The starting design was a 124-residue nanobody (VHH) directed against a bacterial cell division protein, on which it had no well-defined modelled position. All structures and all statements about binding here came from computation, and none from experiment.

Target sequence: MPQLILDTIIEAPLSVVFDLARSIDLHMYSTKKTGEKAIDGVTTGLIEVGQHVRWRARHLGVKQTLTVQITAMEKSHFFEDRMTQGVFHSMDHQHIFKELEHGKVLMRDVFNFKAPLGVLGRLAEWLFLTRYMLRFLEERNQVIKEVAESGKYRLYLPV

Starting nanobody: EVQLVESGGGVVQPGRSLRLSCAASGFTLIDGSMHWVRQAPGKGLEWIGNIKFDGDTKYNPSLKSLVTISRDDSTNTLYLQMNSLRAEDTAIYYCAKGYYVSNSSEDFYLYSSWGKGTLVTVSS

Here is the predicted structure of the unmutated complex.
């Protein structure tokens, strides 16, 4: 199973970074250009273990839906979401948070996916999909970083 | 907007040293892995090496005795020090932001952002 790993260093409190990463509202803000909307499950606020969200977005000109469920969570340290419905054969995404020295947080995304059977057997097609997912996650992570480091997180997180 | 701008290229005599710079804006260099890659005339891309957030460096084995990658976090600038330059080191040198990808058969990097490159010509 292909695995994509993204590391982002964020100068903000650990709990803030963790909660921003599971904010439905921030996710919709971070994907505004693709028009991603939460249409079922948890549609606002912070998602918790056992809950799900169904996303609708336009990717490559096609309206698609993706449903994920939070399958594990250790507050401020880790959570995992897993696709229950979508275009992948399988997908899971681990979010790992580690406090570093000097007020920094490592946010690590471990994204595992398997393309639909018979569609992405070619290296070039697989590289295209992987690169697309990389850019999507990179944009998401940059928004989390900017909101966390700017103090704007107060717009998304309860007191 | 993410931008990478290489500088420090030019014409240099064989046997000399040269330091290239890569100024980054729109992100912090410690986010992920930064790479140097080069392309000689008529050739494909050649990976030189990388530096990770913790300062760990890895190099192309064929180049590791000739190059050093470093980073200045206060100026958000990546560096490539090249020593004992040879005519075969003539190339366009790029800095790139990369991400690690693993599958069951091989590991490699994907690059999300590239600079425009800086030309280094080694000739007398």
């Amino acid at each position: 199973m292909p695995q994509l790993i993204l590391d982002t260093i964020i100068e903000a409190p650990l709990s803030v970074v963790f909660d921003l990463a599971r904010s439905i509202d921030l996710h919709m803000y971070s994907t505004k250009k693709t028009g991603e909307k939460a249409i079922d499950g948890v549609t606002t606020g912070l998602i918790e273990v056992g809950q799900h969200v169904r996303w609708r977005a336009r990717h490559l000109g096609v309206k698609q839906t993706l449903t994920v469920q939070i399958t594990a969570m250790e507050k401020s340290h880790f959570f995992e979401d897993r696709m229950t419905q979508g275009v992948f054969h399988s997908m899971d995404h681990q979010h790992i948070f580690k406090e570093l020295e000097h007020g920094k947080v490592l946010m690590r995304d471990v994204f595992n996916f398997k393309a639909p059977l018979g569609v992405l057997g070619r290296l070039a097609e697989w590289l295209f999909l992987t690169r697309y997912m990389l850019r999507f996650l990179e944009e998401r992570n940059q928004v989390i970083k900017e909101v966390a480091e700017s103090g704007k997180y107060r717009l998304y997180l309860p007191v | 907007e993410v931008q990478l701008v290489e500088s420090g290229g030019g014409v240099v005599q064989p046997g000399r040293s040269l330091r290239l710079s890569c100024a980054a804006s729109g992100f912090t260099l410690i986010d992920g892995s930064m790479h140097w890659v080069r392309q000689a005339p008529g050739k494909g891309l050649e990976w030189i090496g990388n530096i990770k957030f913790d300062g760990d460096t890895k190099y192309n084995p064929s180049l590791k005795s000739l190059v050093t990658i470093s980073r200045d976090d206060s100026t958000n600038t990546l560096y490539l020090q090249m020593n004992s330059l040879r005519a075969e080191d003539t190339a366009i040198y790029y800095c790139a932001k990369g991400y690690y990808v693993s599958n069951s058969s091989e590991d490699f990097y994907l690059y999300s952002s590239w600079g425009k490159g800086t030309l280094v010509t080694v000739s007398s």

Residues are numbered sequentially along each chain, without an antibody numbering scheme. Every edit was made in the nanobody, and each design was compared with the parent sequence, meaning the best one up to that point.

## Design 1: F53E

F53E replaced an aromatic ring in CDR2 with a carboxylate. With the parent's placement uncertain, F53 had no assignable partners. Predicted affinity was lower, and the edit was dropped. The variant could not be placed reliably either, so no contact explained the loss.

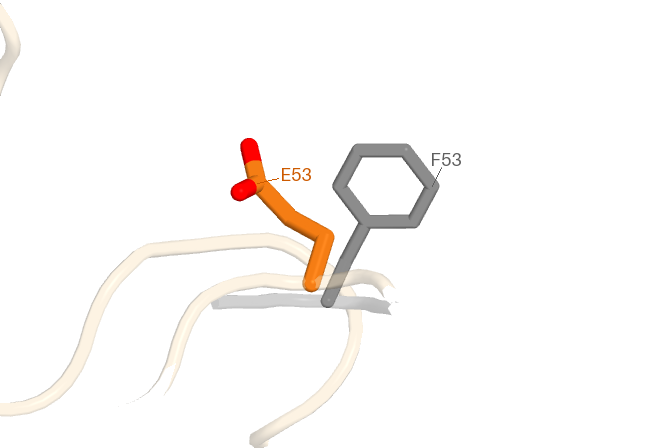
F53E is shown with the old binder laid onto the new pose and no target residue near enough to draw; close-ups show old side chains in gray, new ones in orange and target residues in blue. Here and below, any dashes link polar atoms that lie close in one sampled model; only those that persist from model to model count as bonds in the text.

## Design 2: F108N and S112D

In CDR3, F108N exchanged a ring for a small amide and S112D added a negative charge, both at positions without known contacts. The pair was predicted to destabilize the complex and was not kept. The binding mode remained unresolved, and neither edit could be singled out as the cause.

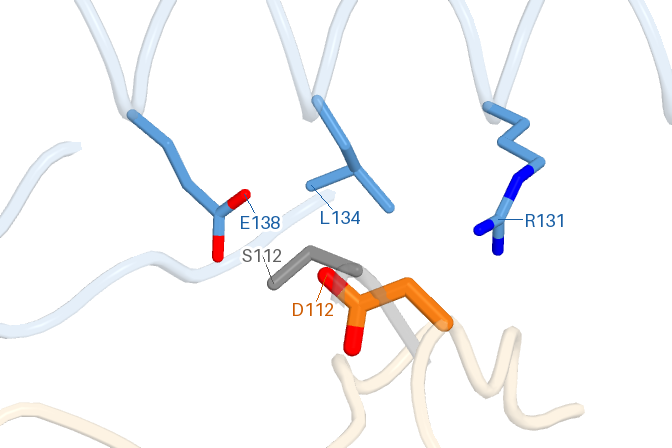
The nanobody edit S112D is shown with target R131, L134 and E138.

## Design 3: Y99V

Y99V shortened a CDR3 tyrosine, whose partners were likewise undefined, to a branched aliphatic residue. This design had lower predicted affinity, leaving the parent sequence in place. Losing the ring or its hydroxyl may have mattered, but there was no dependable geometry to show how.

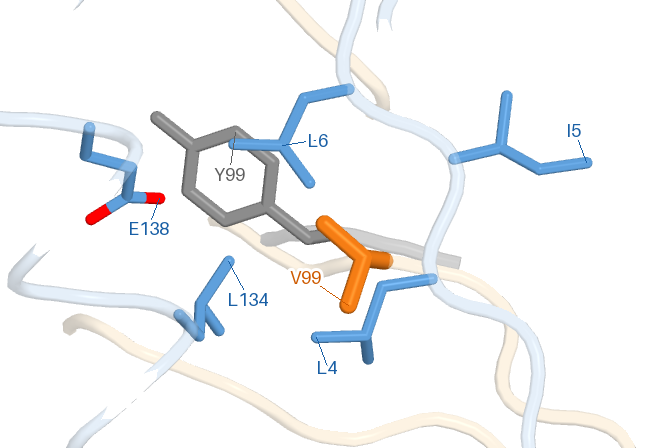
Y99V is shown with target L4, I5, L6, L134 and E138.

## Design 4: S102T and S112R

Two CDR3 serines without established contacts changed together, S102T adding a methyl group and S112R a long, positively charged side chain. Predicted affinity fell, and both were discarded. The nanobody still had no settled position, so the reason stayed open.

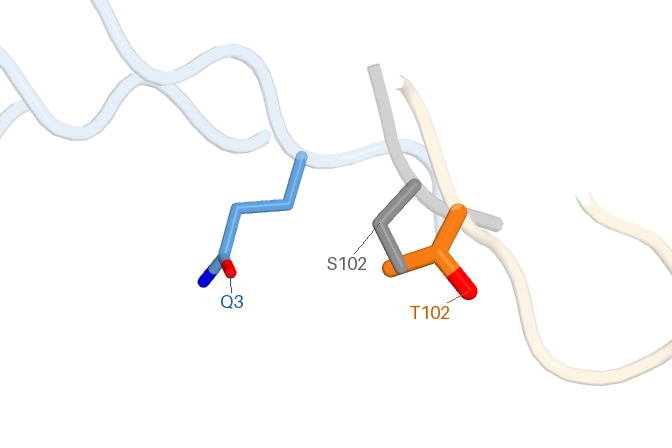
S102T is shown beside target Q3.

## Design 5: V101Y

V101Y put a large aromatic side chain in place of a CDR3 valine that had no identifiable partners. The edit was predicted to stabilize the complex and was carried forward.

The nanobody now took up a well-defined position, with Y101 resting against target P2, L4 and T130 and forming a hydrogen bond to target W126. The ring thus bridged the target's N-terminal segment and a helix. Valine was probably too short to span the two.

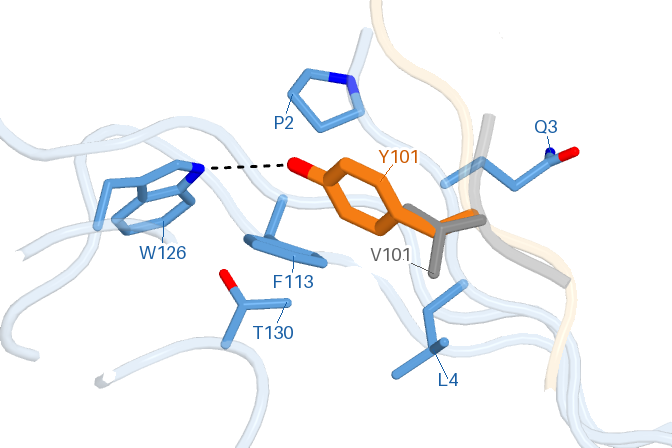
V101Y is shown with target P2, Q3, L4, F113, W126 and T130.

## Design 6: F53W

F53W enlarged the CDR2 ring, which in the new parent lay against target I9, L100 and L106, a hydrophobic patch on the strands. Predicted affinity was higher, and this design became the parent sequence.

W53 kept those partners and added both packing and a hydrogen bond with target D7. An indole offers a broad nonpolar face and an NH donor, which plausibly suited a greasy patch bordered by an aspartate. The glutamate tried earlier offered neither, although it was tested before the nanobody had a defined position.

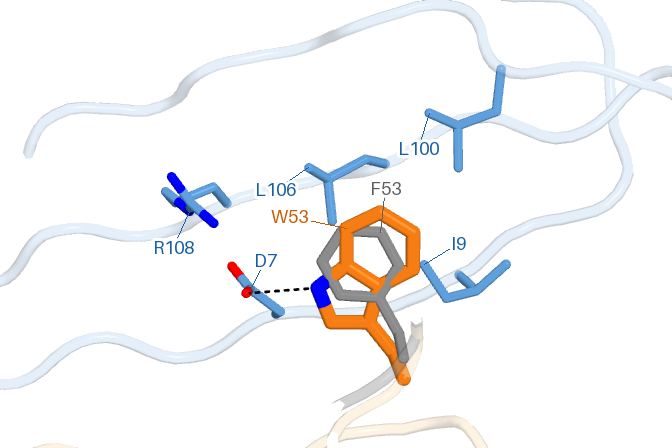
F53W is shown with target D7, I9, L100, L106 and R108.

## Design 7: Y100S

Y100S removed a CDR3 ring that leaned on target I5, from a residue that also shared a backbone-to-backbone hydrogen bond with I5. Predicted affinity was essentially unchanged, and the parent sequence retained tyrosine.

S100 lost the packing but preserved the backbone bond, while nanobody Y111 gained a backbone hydrogen bond to target R131. The main chain seemed to matter more than the ring here, though the new bond may have offset a loss.

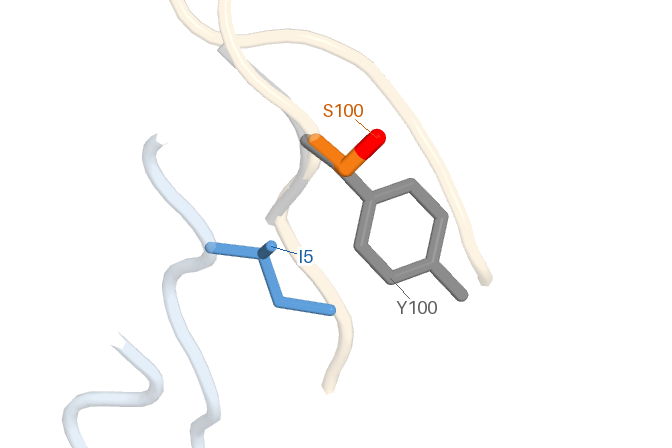
Y100S is shown beside target I5.

## Design 8: S102P

S102P introduced proline where the CDR3 backbone was hydrogen-bonded to the backbone of target Q3. It was predicted to destabilize the complex greatly and was rejected.

The variant no longer had a reliable placement. Proline lacks an amide hydrogen and restricts backbone angles, so it probably disrupted the pairing of CDR3 with the target strand.

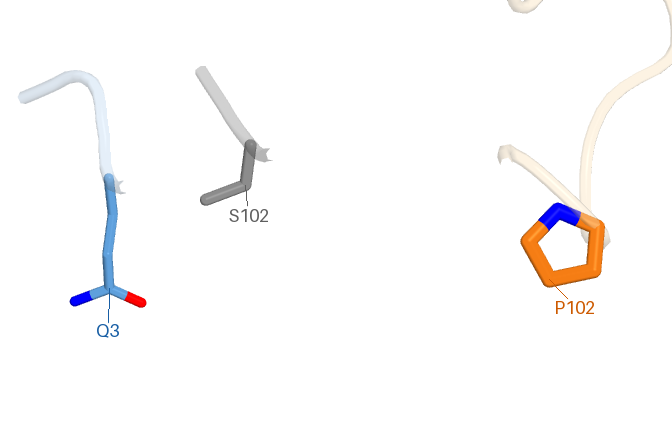
S102P is shown near target Q3, with the variant laid onto the earlier design's pose.

## Design 9: L110F

L110F substituted a wider, rigid ring for a CDR3 leucine that sat against target T130. Predicted affinity was far lower, so leucine stayed.

The binding mode became uncertain, and no new contacts could be trusted. One possible explanation was that the space beside the target helix accommodated leucine but could not fit a phenyl ring.

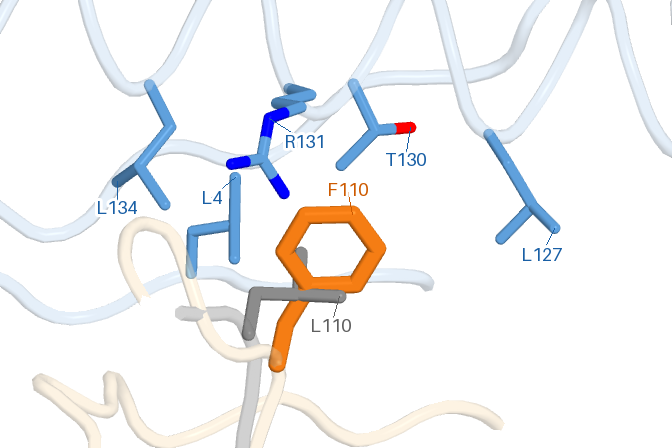
L110F is shown with target L4, L127, T130, R131 and L134.

## Design 10: S112D

S112D was now made alone, in a parent where the serine touched target L134 and formed a hydrogen bond to target E138. The edit was predicted to destabilize the complex severely and was set aside.

The nanobody lost its defined position. Aspartate would have replaced a hydrogen-bond donor with a negative charge beside the glutamate, making repulsion a likely cause. Both earlier designs that altered this serine had also fared worse, although each carried a second edit.

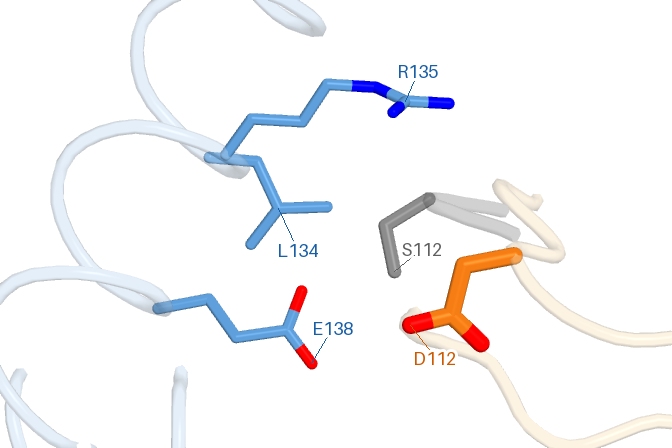
S112D is shown with target L134, R135 and E138.

## Design 11: T28V

T28V swapped a hydroxyl for a methyl group on a CDR1 residue that only grazed target K145. The result was lower predicted affinity, and threonine was retained.

V28 made the same marginal contact, and nanobody Y111 gained a backbone hydrogen bond to target R131. These contacts did not account for the decline.

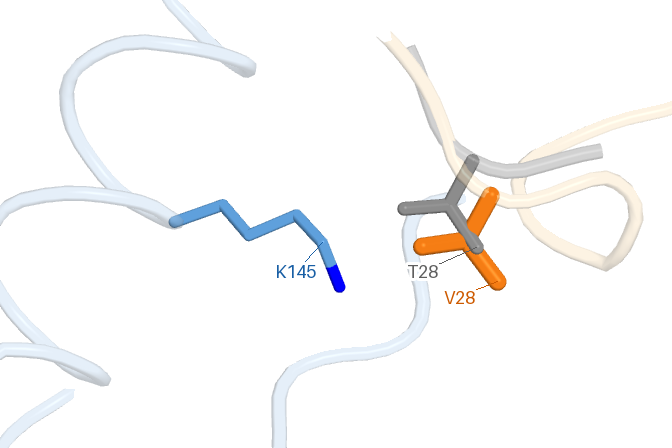
T28V is shown beside target K145.

## Design 12: Y101Q

Y101Q placed a flexible amide where the parent's tyrosine packed against target P2 and T130 and hydrogen-bonded to target W126. Predicted affinity dropped sharply, and the parent sequence stood.

No convincing arrangement of the complex remained. Glutamine can form hydrogen bonds and valine is hydrophobic, yet neither matched tyrosine, which suggested that this site depended on a large, flat ring.

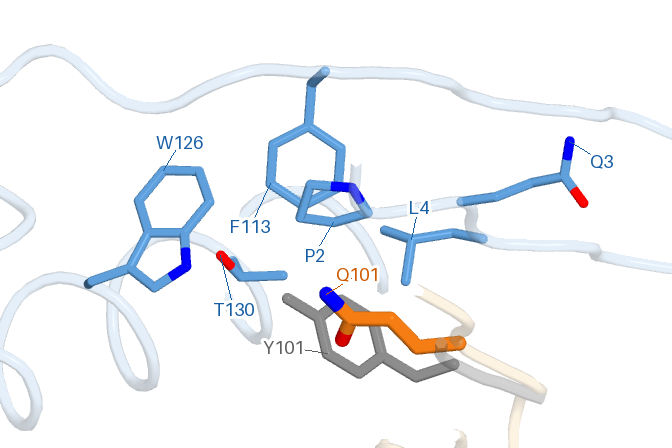
Y101Q is shown with target P2, Q3, L4, F113, W126 and T130.

## Design 13: G32Y

G32Y added a bulky side chain to a CDR1 glycine whose backbone was hydrogen-bonded to that of target D7. The edit was predicted to stabilize the complex and entered the parent sequence.

Y32 formed a hydrogen bond to Q142 on a target helix, and the bond to D7 disappeared. Neighbouring contacts shifted too. Nanobody I30 stopped packing against target I9, while nanobody D31 took up packing there, giving up its hydrogen bond to the I9 backbone and its packing against target K145. The gain may therefore have reflected a reseating of CDR1 as well as the new bond.

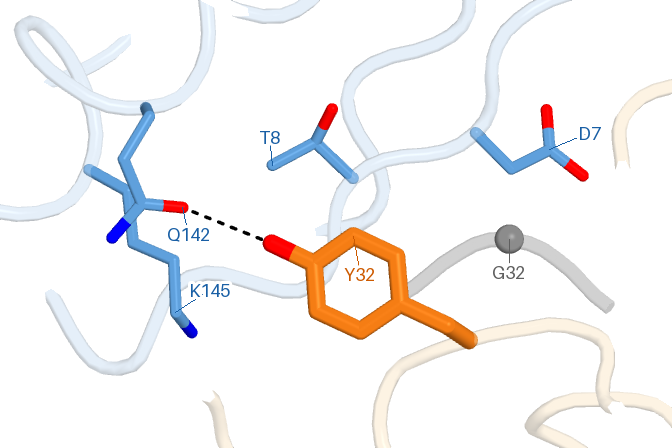
G32Y is shown with target D7, T8, Q142 and K145.

## Design 14: D31Y and L110N

D31Y removed a CDR1 aspartate that lay against target I9 and formed a salt bridge with target K145. Alongside it, L110N put a polar amide in place of a leucine that brushed target L4, T130 and L134. Predicted affinity was much lower, and neither edit was kept.

The variant could not be positioned with confidence. Losing the charge pair or placing an amide in largely nonpolar surroundings could each have contributed, and this design did not separate them.

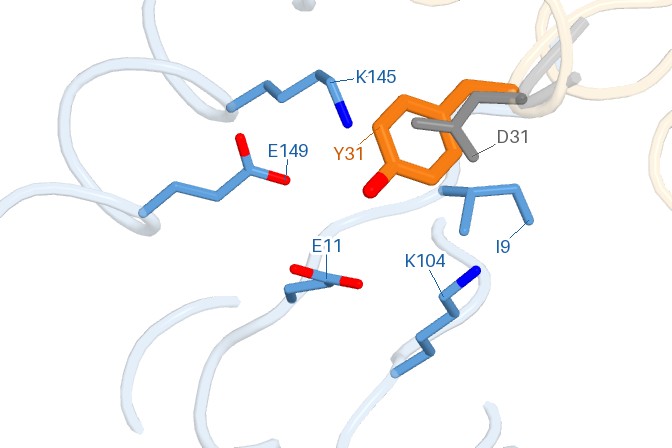
D31Y is shown with target I9, E11, K104, K145 and E149, with the variant laid onto the earlier design's pose.

## Design 15: S104D and S105G

S104D and S105G changed adjacent CDR3 serines, the first in glancing contact with target M1 and the second without a consistent partner. Together they gave higher predicted affinity, and both were carried forward.

D104 still only skimmed M1, and G105 made no lasting contact, so the interface offered no direct explanation. Aspartate and glycine are common in turns and may have favored the loop's bound shape, but neither could be credited alone.

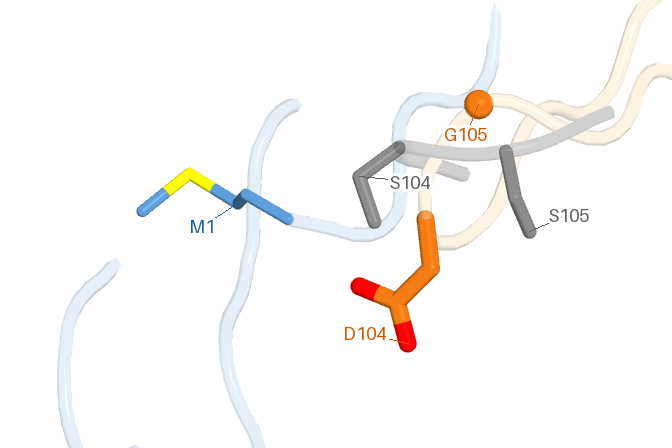
S104D and S105G are shown with target M1.

## Design 16: Y101F

Y101F removed the hydroxyl from a tyrosine that, in this parent, packed against target P2, L4 and T130. The edit was predicted to leave the stability of the complex about the same, and the parent sequence was retained.

F101 kept those contacts and also reached target Q3 and F113. Set beside the valine and glutamine results, this implied that the ring supplied most of the benefit and that the hydroxyl was dispensable.

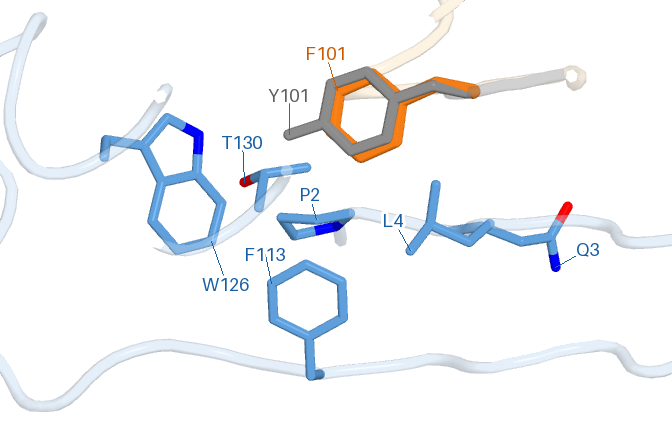
Y101F is shown with target P2, Q3, L4, F113, W126 and T130.

## The resulting complex

Design 15 ranked best overall, carrying G32Y, F53W, V101Y, S104D and S105G. Its predicted affinity was far higher than that of the starting design, and its interface was modelled with confidence.

Final nanobody: EVQLVESGGGVVQPGRSLRLSCAASGFTLIDYSMHWVRQAPGKGLEWIGNIKWDGDTKYNPSLKSLVTISRDDSTNTLYLQMNSLRAEDTAIYYCAKGYYYSNDGEDFYLYSSWGKGTLVTVSS

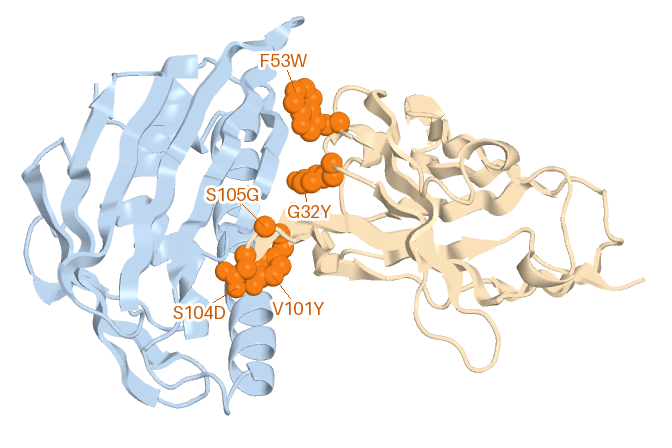
The whole final complex is shown with the target in pale blue, the nanobody in pale orange and the side chains that differ from the start as orange spheres.

## What the predictions favored

The predictions favored a binder whose CDR3 ran along the target's N-terminal strand, with the backbones of positions 100 and 102 bonded to target I5 and Q3. Aromatic residues anchored this arrangement: tyrosine or phenylalanine at 101 against target P2, L4 and T130, and tryptophan at 53 against target D7, I9, L100 and L106. Position 100 tolerated a much smaller side chain.

Polar contacts completed the modelled interface. Target E138 formed a salt bridge with nanobody K97 and hydrogen bonds with nanobody Y99 and S112. Y99 also packed against target L6 and L134, and S112 made a backbone hydrogen bond to target R135. In CDR1, Y32 bonded to target Q142, and D31 paired with target K104 and K145 despite the like charge of target E149 nearby.

The predictions argued against proline at binder position 102, an acid at 53 or 112, valine at 28 or 99, valine or glutamine at 101, and phenylalanine at 110. They favored keeping the backbone pairing intact, covering the nonpolar patches with rings at 53 and 101, and facing target E138 with hydroxyl groups and a positive charge.